# Designing a minibinder against a bacterial acyltransferase

The target is a bacterial acyltransferase, or possibly one domain of it.

Target sequence: THGIYYQANGRLSIGKGTYIAPNVGLITENHDVSEPNKRAGAKDVIIGEKCWIGMNSVILPGVTLGDHTVVGAGAIVTKSFLEGYCVIAGNPAKKIKEIEK

Starting binder sequence: PLPRYRLEIPADVVDAEKVKKLDLLGKKATVSEKNGVTTVVVDNIESLQKAVDILNLIRDKGKFKGGPMRMYEEEQ

Folding the sequences together gives this model.
């Protein structure tokens, strides 16, 4: 069984009521950098309240998801969705539905 | 029953001896060895938010060396 993978070089914040399904990656730094770079490449991942992060999805460095964001299973989230109240899916993830307030 | 959470951190990501001495919001870290891999473990955590708070404490006070940490929802 796979747990939630957290690349910890940046910080993680997860709001109350949020559920994260198994095999989700929370990536705060890209490991594909092969340079001797002394600058911090880490960027925080911030997930709001009452979100649902679907199984096998990946959240990339620096992404902020607003409250009530649903991330479809297997989605690759490459950018922020600050307003929340939406369903995002796909690779790269795009808004596919609004959620009423 | 509400789900409980388990944290697993490779022993080369943090200073295991330092982490074992920390008060982690009422939890204590232990060290587990399985298949030649040494892992710092904190289990029986009451919520995802508390697990994240404990991870941040370990990052801040456990001599973090960089690298991954894992969170698991425990089976009841």
């Amino acid at each position: 069984t796979h747990g939630i993978y957290y690349q910890a070089n940046g910080r993680l914040s997860i709001g109350k009521g949020t559920y994260i399904a198994p095999n989700v990656g929370l990536i705060t730094e890209n490991h594909d950098v092969s340079e001797p770079n002394k600058r911090a490449g880490a960027k925080d991942v911030i997930i709001g309240e009452k979100c649902w992060i679907g199984m096998n999805s990946v959240i990339l460095p620096g992404v902020t998801l607003g409250d009530h964001t649903v991330v479809g299973a297997g989605a690759i989230v490459t950018k922020s969705f600050l307003e929340g109240y939406c369903v995002i899916a796909g690779n790269p993830a795009k808004k596919i539905k609004e959620i009423e307030k | 029953p509400l789900p409980r959470y388990r944290l697993e951190i490779p022993a080369d990501v943090v200073d295991a001896e330092k982490v074992k001495k920390l008060d982690l919001l009422g939890k204590k870290a232990t060290v587990s060895e399985k298949n030649g891999v040494t892992t710092v473990v904190v289990d029986n955590i009451e919520s995802l938010q508390k697990a994240v708070d404990i991870l941040n404490l370990i990052r801040d006070k456990g001599k973090f060396k960089g690298g991954p940490m894992r969170m698991y929802e425990e089976e009841q």

Every structure and every effect on binding described here comes from computation, not from experiment.

## 1. L48G and R59M

How does the binder respond to L48G and R59M, both in its second helix? The variant underperforms badly in silico, with no reliable binding mode. In the starting design, which remains the parent, L48 rests against target I14 and I20, and R59 hydrogen-bonds to the backbone of target A8 and N9. Glycine has no side chain to pack and methionine cannot donate those bonds, so either replacement could be responsible.

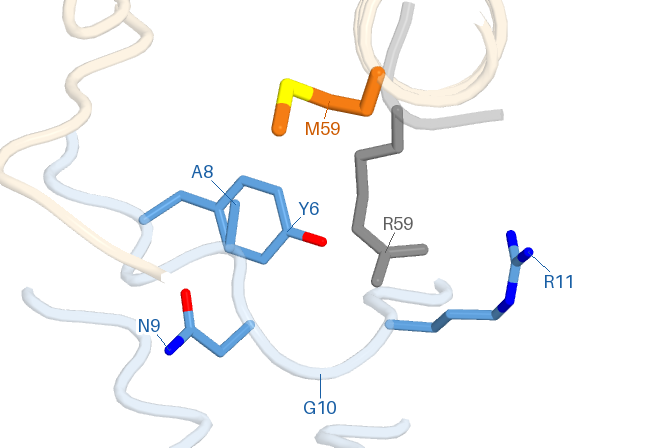
R59M, overlaid on the parent's pose near target A8, N9 and R11, with the old side chain gray, the new one orange and target residues blue. Dashes in these pictures mark polar contacts in a single prediction; the text counts only contacts that most of the models share.

## 2. Q49R and R70Q

What happens with Q49R in that helix and R70Q in the binder's fourth strand? Predicted binding is about the same, and the parent stays. Q49 hydrogen-bonds to the backbone of target G15 and lies against G15 and K16, whereas arginine only grazes this loop. Glutamine at 70 packs on target Y5 as arginine does, suggesting that this contact needs no positive charge.

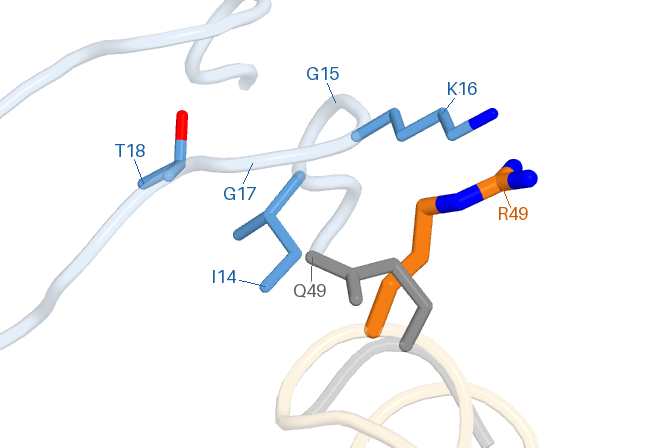
Q49R beside target I14, G15 and K16.

## 3. L55Q and E73N

What do L55Q in the helix and E73N in the strand do? This variant is predicted to bind worse and is dropped. Residue 55 still meets target Y6, and residue 73 remains at the fringe near target Y19. The contacts change little, but a polar amide may be a poorer partner than leucine for the tyrosine ring.

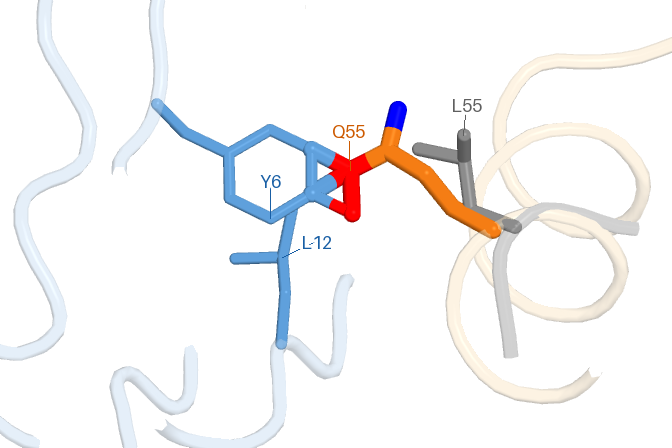
L55Q with target Y6 and L12.

## 4. L48F and F64Y

Suppose the binder takes L48F along with F64Y, in the loop after the helix? It is predicted to bind far worse, and its placement becomes uncertain. The parent's L48 fits against target I14 and I20, while its F64 covers target A8 and N9. A rigid ring at 48 or an added hydroxyl at 64 might upset that fit. Neither is kept.

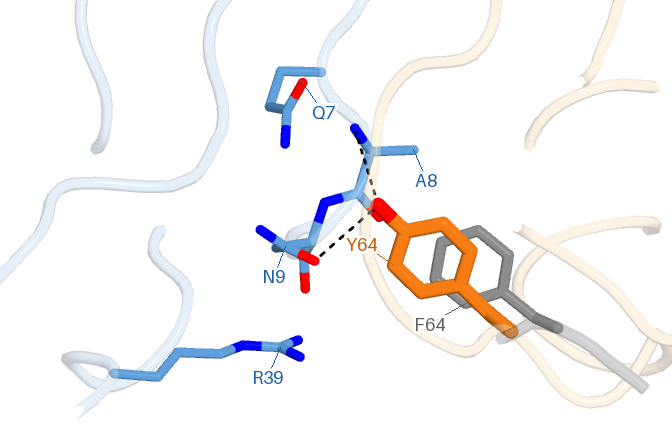
F64Y near target Q7, A8 and N9.

## 5. Q49L and F64M

How does the pairing of Q49L and F64M fare? It underperforms the parent by a wide margin in silico and finds no dependable pose. Leucine cannot make Q49's hydrogen bond to target G15, and methionine puts a flexible chain where a flat ring meets target A8 and N9. Variant 2 loses the same bond without an overall penalty, so that loss alone is an unlikely explanation.

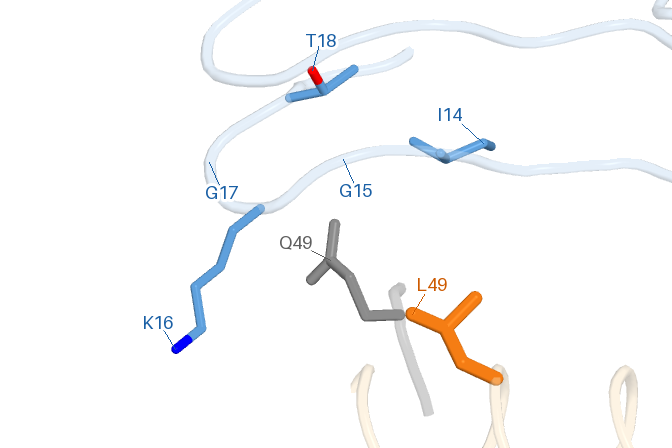
Q49L, overlaid on the parent's pose beside target G15 and K16.

## 6. R59W, D60L, F64E and G66A

What follows from R59W, D60L, F64E and G66A, clustered around the end of the helix? Predicted binding is much worse, with no trustworthy complex, so the parent is unchanged. The replacements remove the arginine that bonds to the backbone of target A8 and N9, the aspartate that forms a salt bridge with target R11, and the ring at 64. G66 only brushes target N9. The cost cannot be divided among the four.

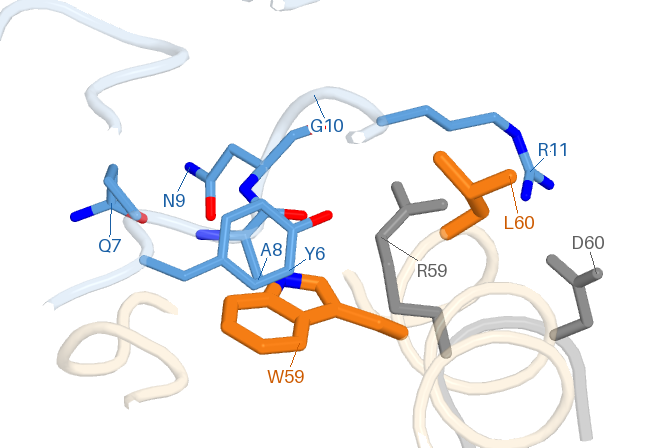
R59W and D60L, overlaid on the parent's pose near target A8, N9 and R11.

## 7. V13I and P68A

What about V13I in a binder loop and P68A in the fourth strand? The variant outperforms the parent in silico and takes its place. Residue 13 makes no lasting target contact in either form, and alanine at 68 touches target Y5 just as proline does. The contacts do not explain the gain. One possibility is that removing proline's backbone constraint helps this strand pair with the target strand running through I4 and Y6.

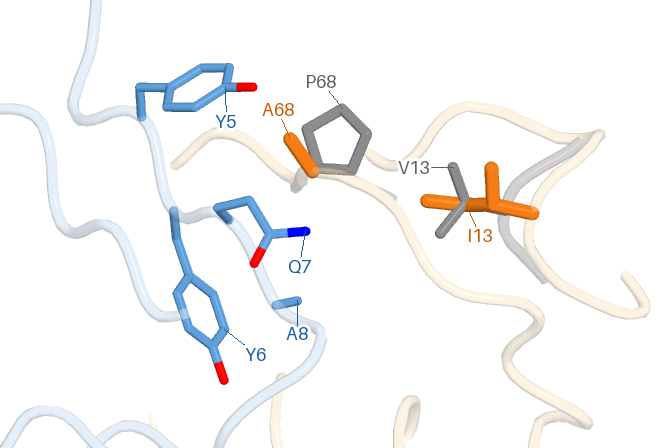
P68A and V13I, with target residues Y5 to A8.

## 8. L48K and Y72F

How does the new parent respond to L48K and Y72F? The variant is predicted to bind far worse, lacks a reliable pose and is discarded. Lysine brings a charge to the spot facing hydrophobic target I14 and I20, where it would be costly to bury. That seems a likelier cause than removing the hydroxyl of Y72, which lies on target H2 and G3, but the two are not tested separately.

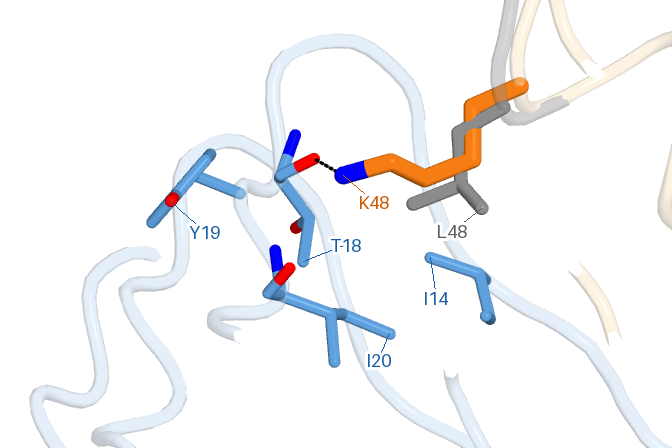
L48K near target I14 and I20.

## 9. L48I and V52E

What is the effect of L48I and V52E, one helical turn apart? Together they underperform severely in silico, leaving no convincing binding mode, and neither is retained. In the parent, V52 packs against target L12 and I14, continuing the nonpolar patch that L48 covers. A carboxylate would probably lose its water there without gaining a partner, and isoleucine's different branching may also matter.

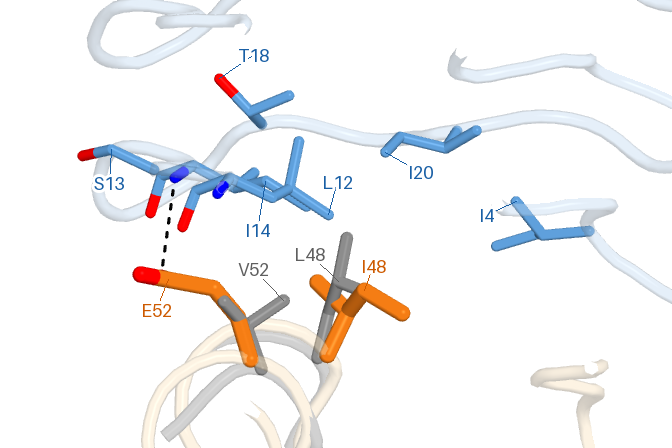
V52E and L48I with target L12, I14 and I20.

## 10. Q49N, R59A, F64Y and A68R

Where do Q49N, R59A, F64Y and A68R leave the binder? It is predicted to bind much worse than the parent and cannot be placed with confidence. Asparagine shortens the reach to target G15, alanine removes the side chain bonding to target A8 and N9, and arginine adds bulk beside target Y5. F64Y also appears in variant 4, which casts suspicion on it without isolating it.

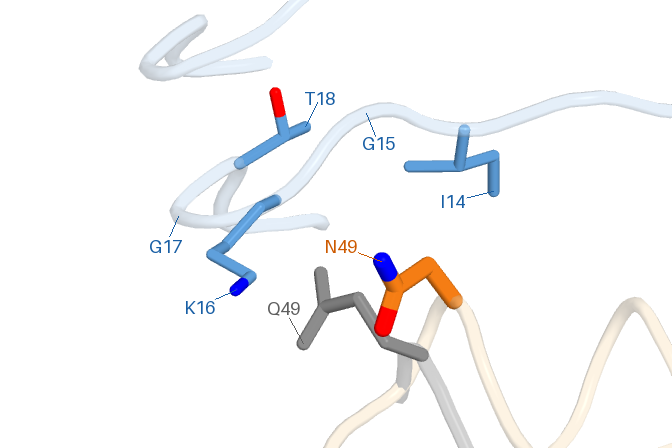
Q49N beside target G15 and K16.

## 11. L48A and L55F

What happens when the helix carries L48A and L55F? This variant is predicted to bind better and becomes the parent. Alanine keeps contact with target I14 but loses I20, while phenylalanine spans target Y6 and A8, where leucine reaches only Y6. Elsewhere, binder L2 and P3 settle against target Y19, Q49 loses its bond to target G15, and M69 leaves target A8. The broader ring at 55 plausibly helps, though the gain belongs to the pair.

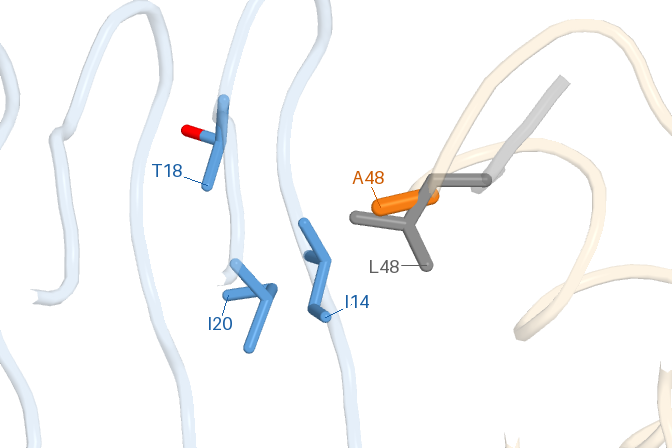
L48A near target I14, T18 and I20.

## 12. P1S, V37T, A48L and Y72K

How do P1S, V37T, A48L and Y72K work together? They outperform the parent in silico, and all four are carried forward. The restored leucine packs against target I4, I14 and I20. Lysine at 72 keeps target H2 but gives up G3, and residues 1 and 37 make no lasting target contact.

Binder L2 and P3 lose their contacts, but Q49 regains its bond to target G15, and R59 adds hydrogen bonds to target Y6 and the G10 backbone. Fuller coverage of the hydrophobic patch is a reasonable, though unproven, explanation.

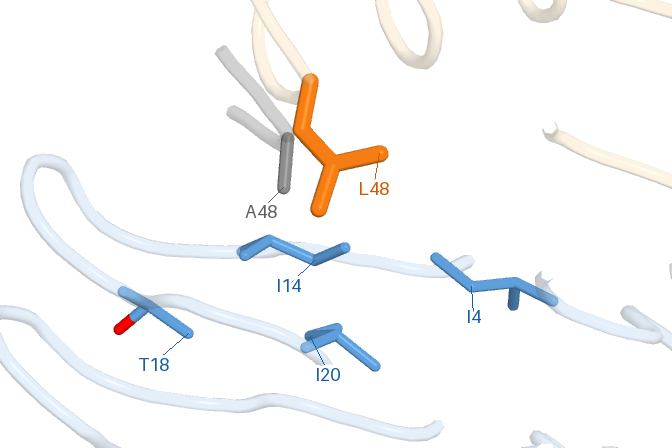
A48L among target I4, I14 and I20.

## 13. A68L and E73R

What comes of A68L and E73R in the fourth strand? The variant underperforms heavily in silico and is set aside. Leucine adds target Y6 to alanine's contacts with Y5 and Q7, and arginine packs on target Y19, which glutamate barely reaches. Binder N56 also gains a bond to the target L12 backbone. However, L48 loses target I4, and both R59's bond and M69's packing to target Y6 disappear. The added bulk may shift the binder, trading central contacts for less useful ones.

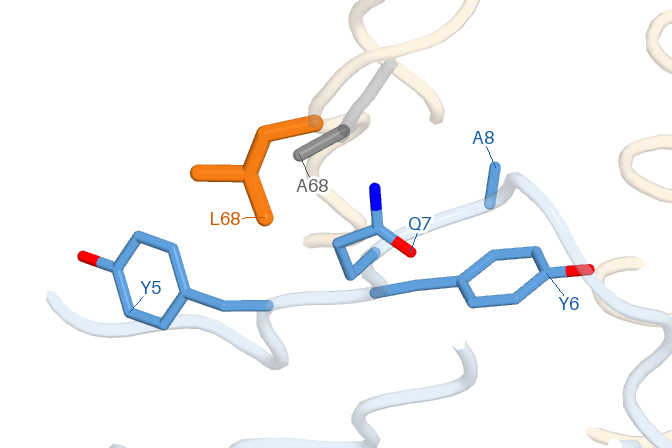
A68L alongside target Y5, Y6 and Q7.

## 14. R59F, G67S, M69F and K72R

How does the binder fare with R59F, G67S, M69F and K72R? Predicted binding is far worse, with no credible pose, so the parent stands. Phenylalanine at 59 cannot make arginine's hydrogen bonds. In the parent, G67 and M69 bond backbone to backbone with target A8 and Y6, respectively, and larger side chains could disturb that pairing. K72R, beside target H2, is chemically milder, but its share is unknown.

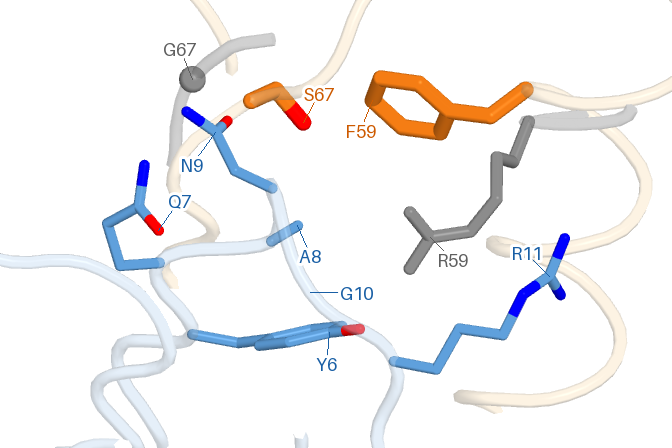
R59F and G67S, overlaid on the parent's pose near target residues Y6 to R11.

## 15. Q49N, R59Y, G67T and K72Y

What results from Q49N, R59Y, G67T and K72Y? This combination is also predicted to bind far worse and is not kept. N49 merely skims the target's G15 loop, Y59 rests on target A8 without arginine's hydrogen bonds, and T67 loses glycine's bonds to target A8 and N9. Y72 touches target G3 instead of H2. Binder N56 gains bonds to target Y6 and L12, apparently too little to compensate.

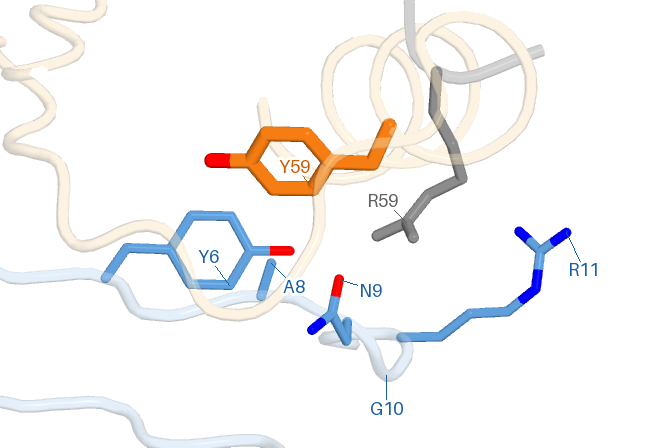
R59Y near target Y6, A8 and R11.

## 16. Q49R and E73L

What does Q49R do in the company of E73L? The pair falls far below the parent in silico, yields no reliable complex and is dropped. Arginine displaces the glutamine bonded to target G15, and leucine replaces a glutamate that hardly touches target Y19. Q49R is tolerated in variant 2, so E73L or the changed background may matter. The contacts do not settle it.

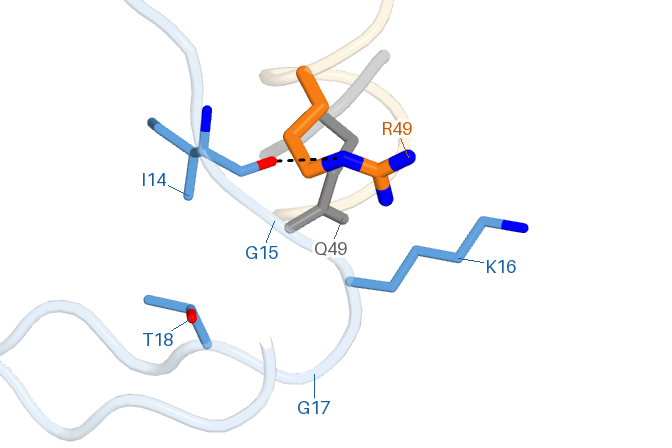
Q49R near target G15, K16 and G17.

## 17. Q49L and F64L

What happens with Q49L and F64L? The variant is predicted to bind much worse, with an uncertain pose, and the parent is retained. As in variant 5, position 49 loses the amide that bonds to target G15 and position 64 loses the ring against target A8. The similar outcome suggests that at least one of these residues is hard to replace with a nonpolar, nonaromatic side chain.

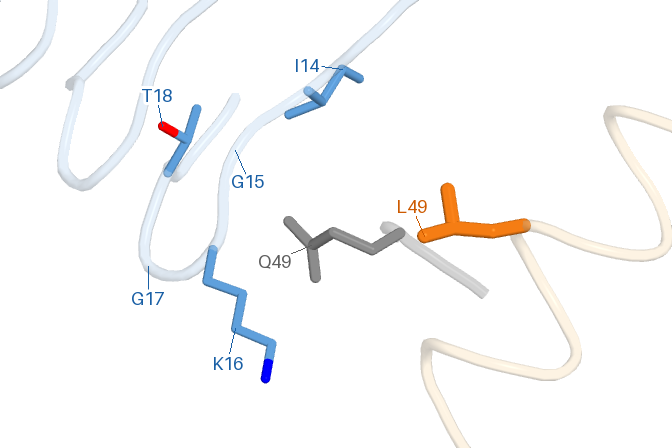
Q49L, overlaid on the parent's pose near target I14, G15 and K16.

## What this target wants from a binder

The best design is variant 12, which has a confidently modelled interface and is predicted to bind far better than the starting design. It carries P1S, V13I, V37T, L55F, P68A and Y72K, with leucine back at 48.

Final binder sequence: SLPRYRLEIPADIVDAEKVKKLDLLGKKATVSEKNGTTTVVVDNIESLQKAVDIFNLIRDKGKFKGGAMRMKEEEQ

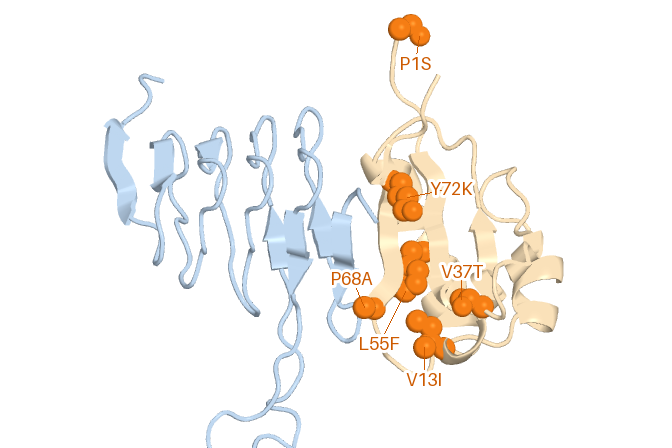
The final complex, with the target pale blue, the binder pale orange and side chains that differ from the start as orange spheres.

The predictions favor a helix with a nonpolar face: leucine at 48 against target I4, I14 and I20, valine at 52 against target L12, and phenylalanine at 55 across target Y6 and A8. Alanine is tolerated at 48 alongside F55, but variants with charged or polar residues on this face all do worse.

Around that face, they favor arginine at 59 for hydrogen bonds to target Y6 and the A8 and G10 backbone, aspartate at 60 opposite target R11, and phenylalanine at 64 on target A8. Every variant replacing R59 or F64 fares far worse. Glutamine at 49 suits the target G15 backbone, although its bond appears dispensable in some settings.

They also favor backbone pairing of binder G67, M69 and M71 with target A8, Y6 and I4, with glycine kept at 67 and a small alanine at 68. Bulk at those two positions looks best avoided, even when it adds contacts. Because every variant combines replacements, each of these preferences remains an inference.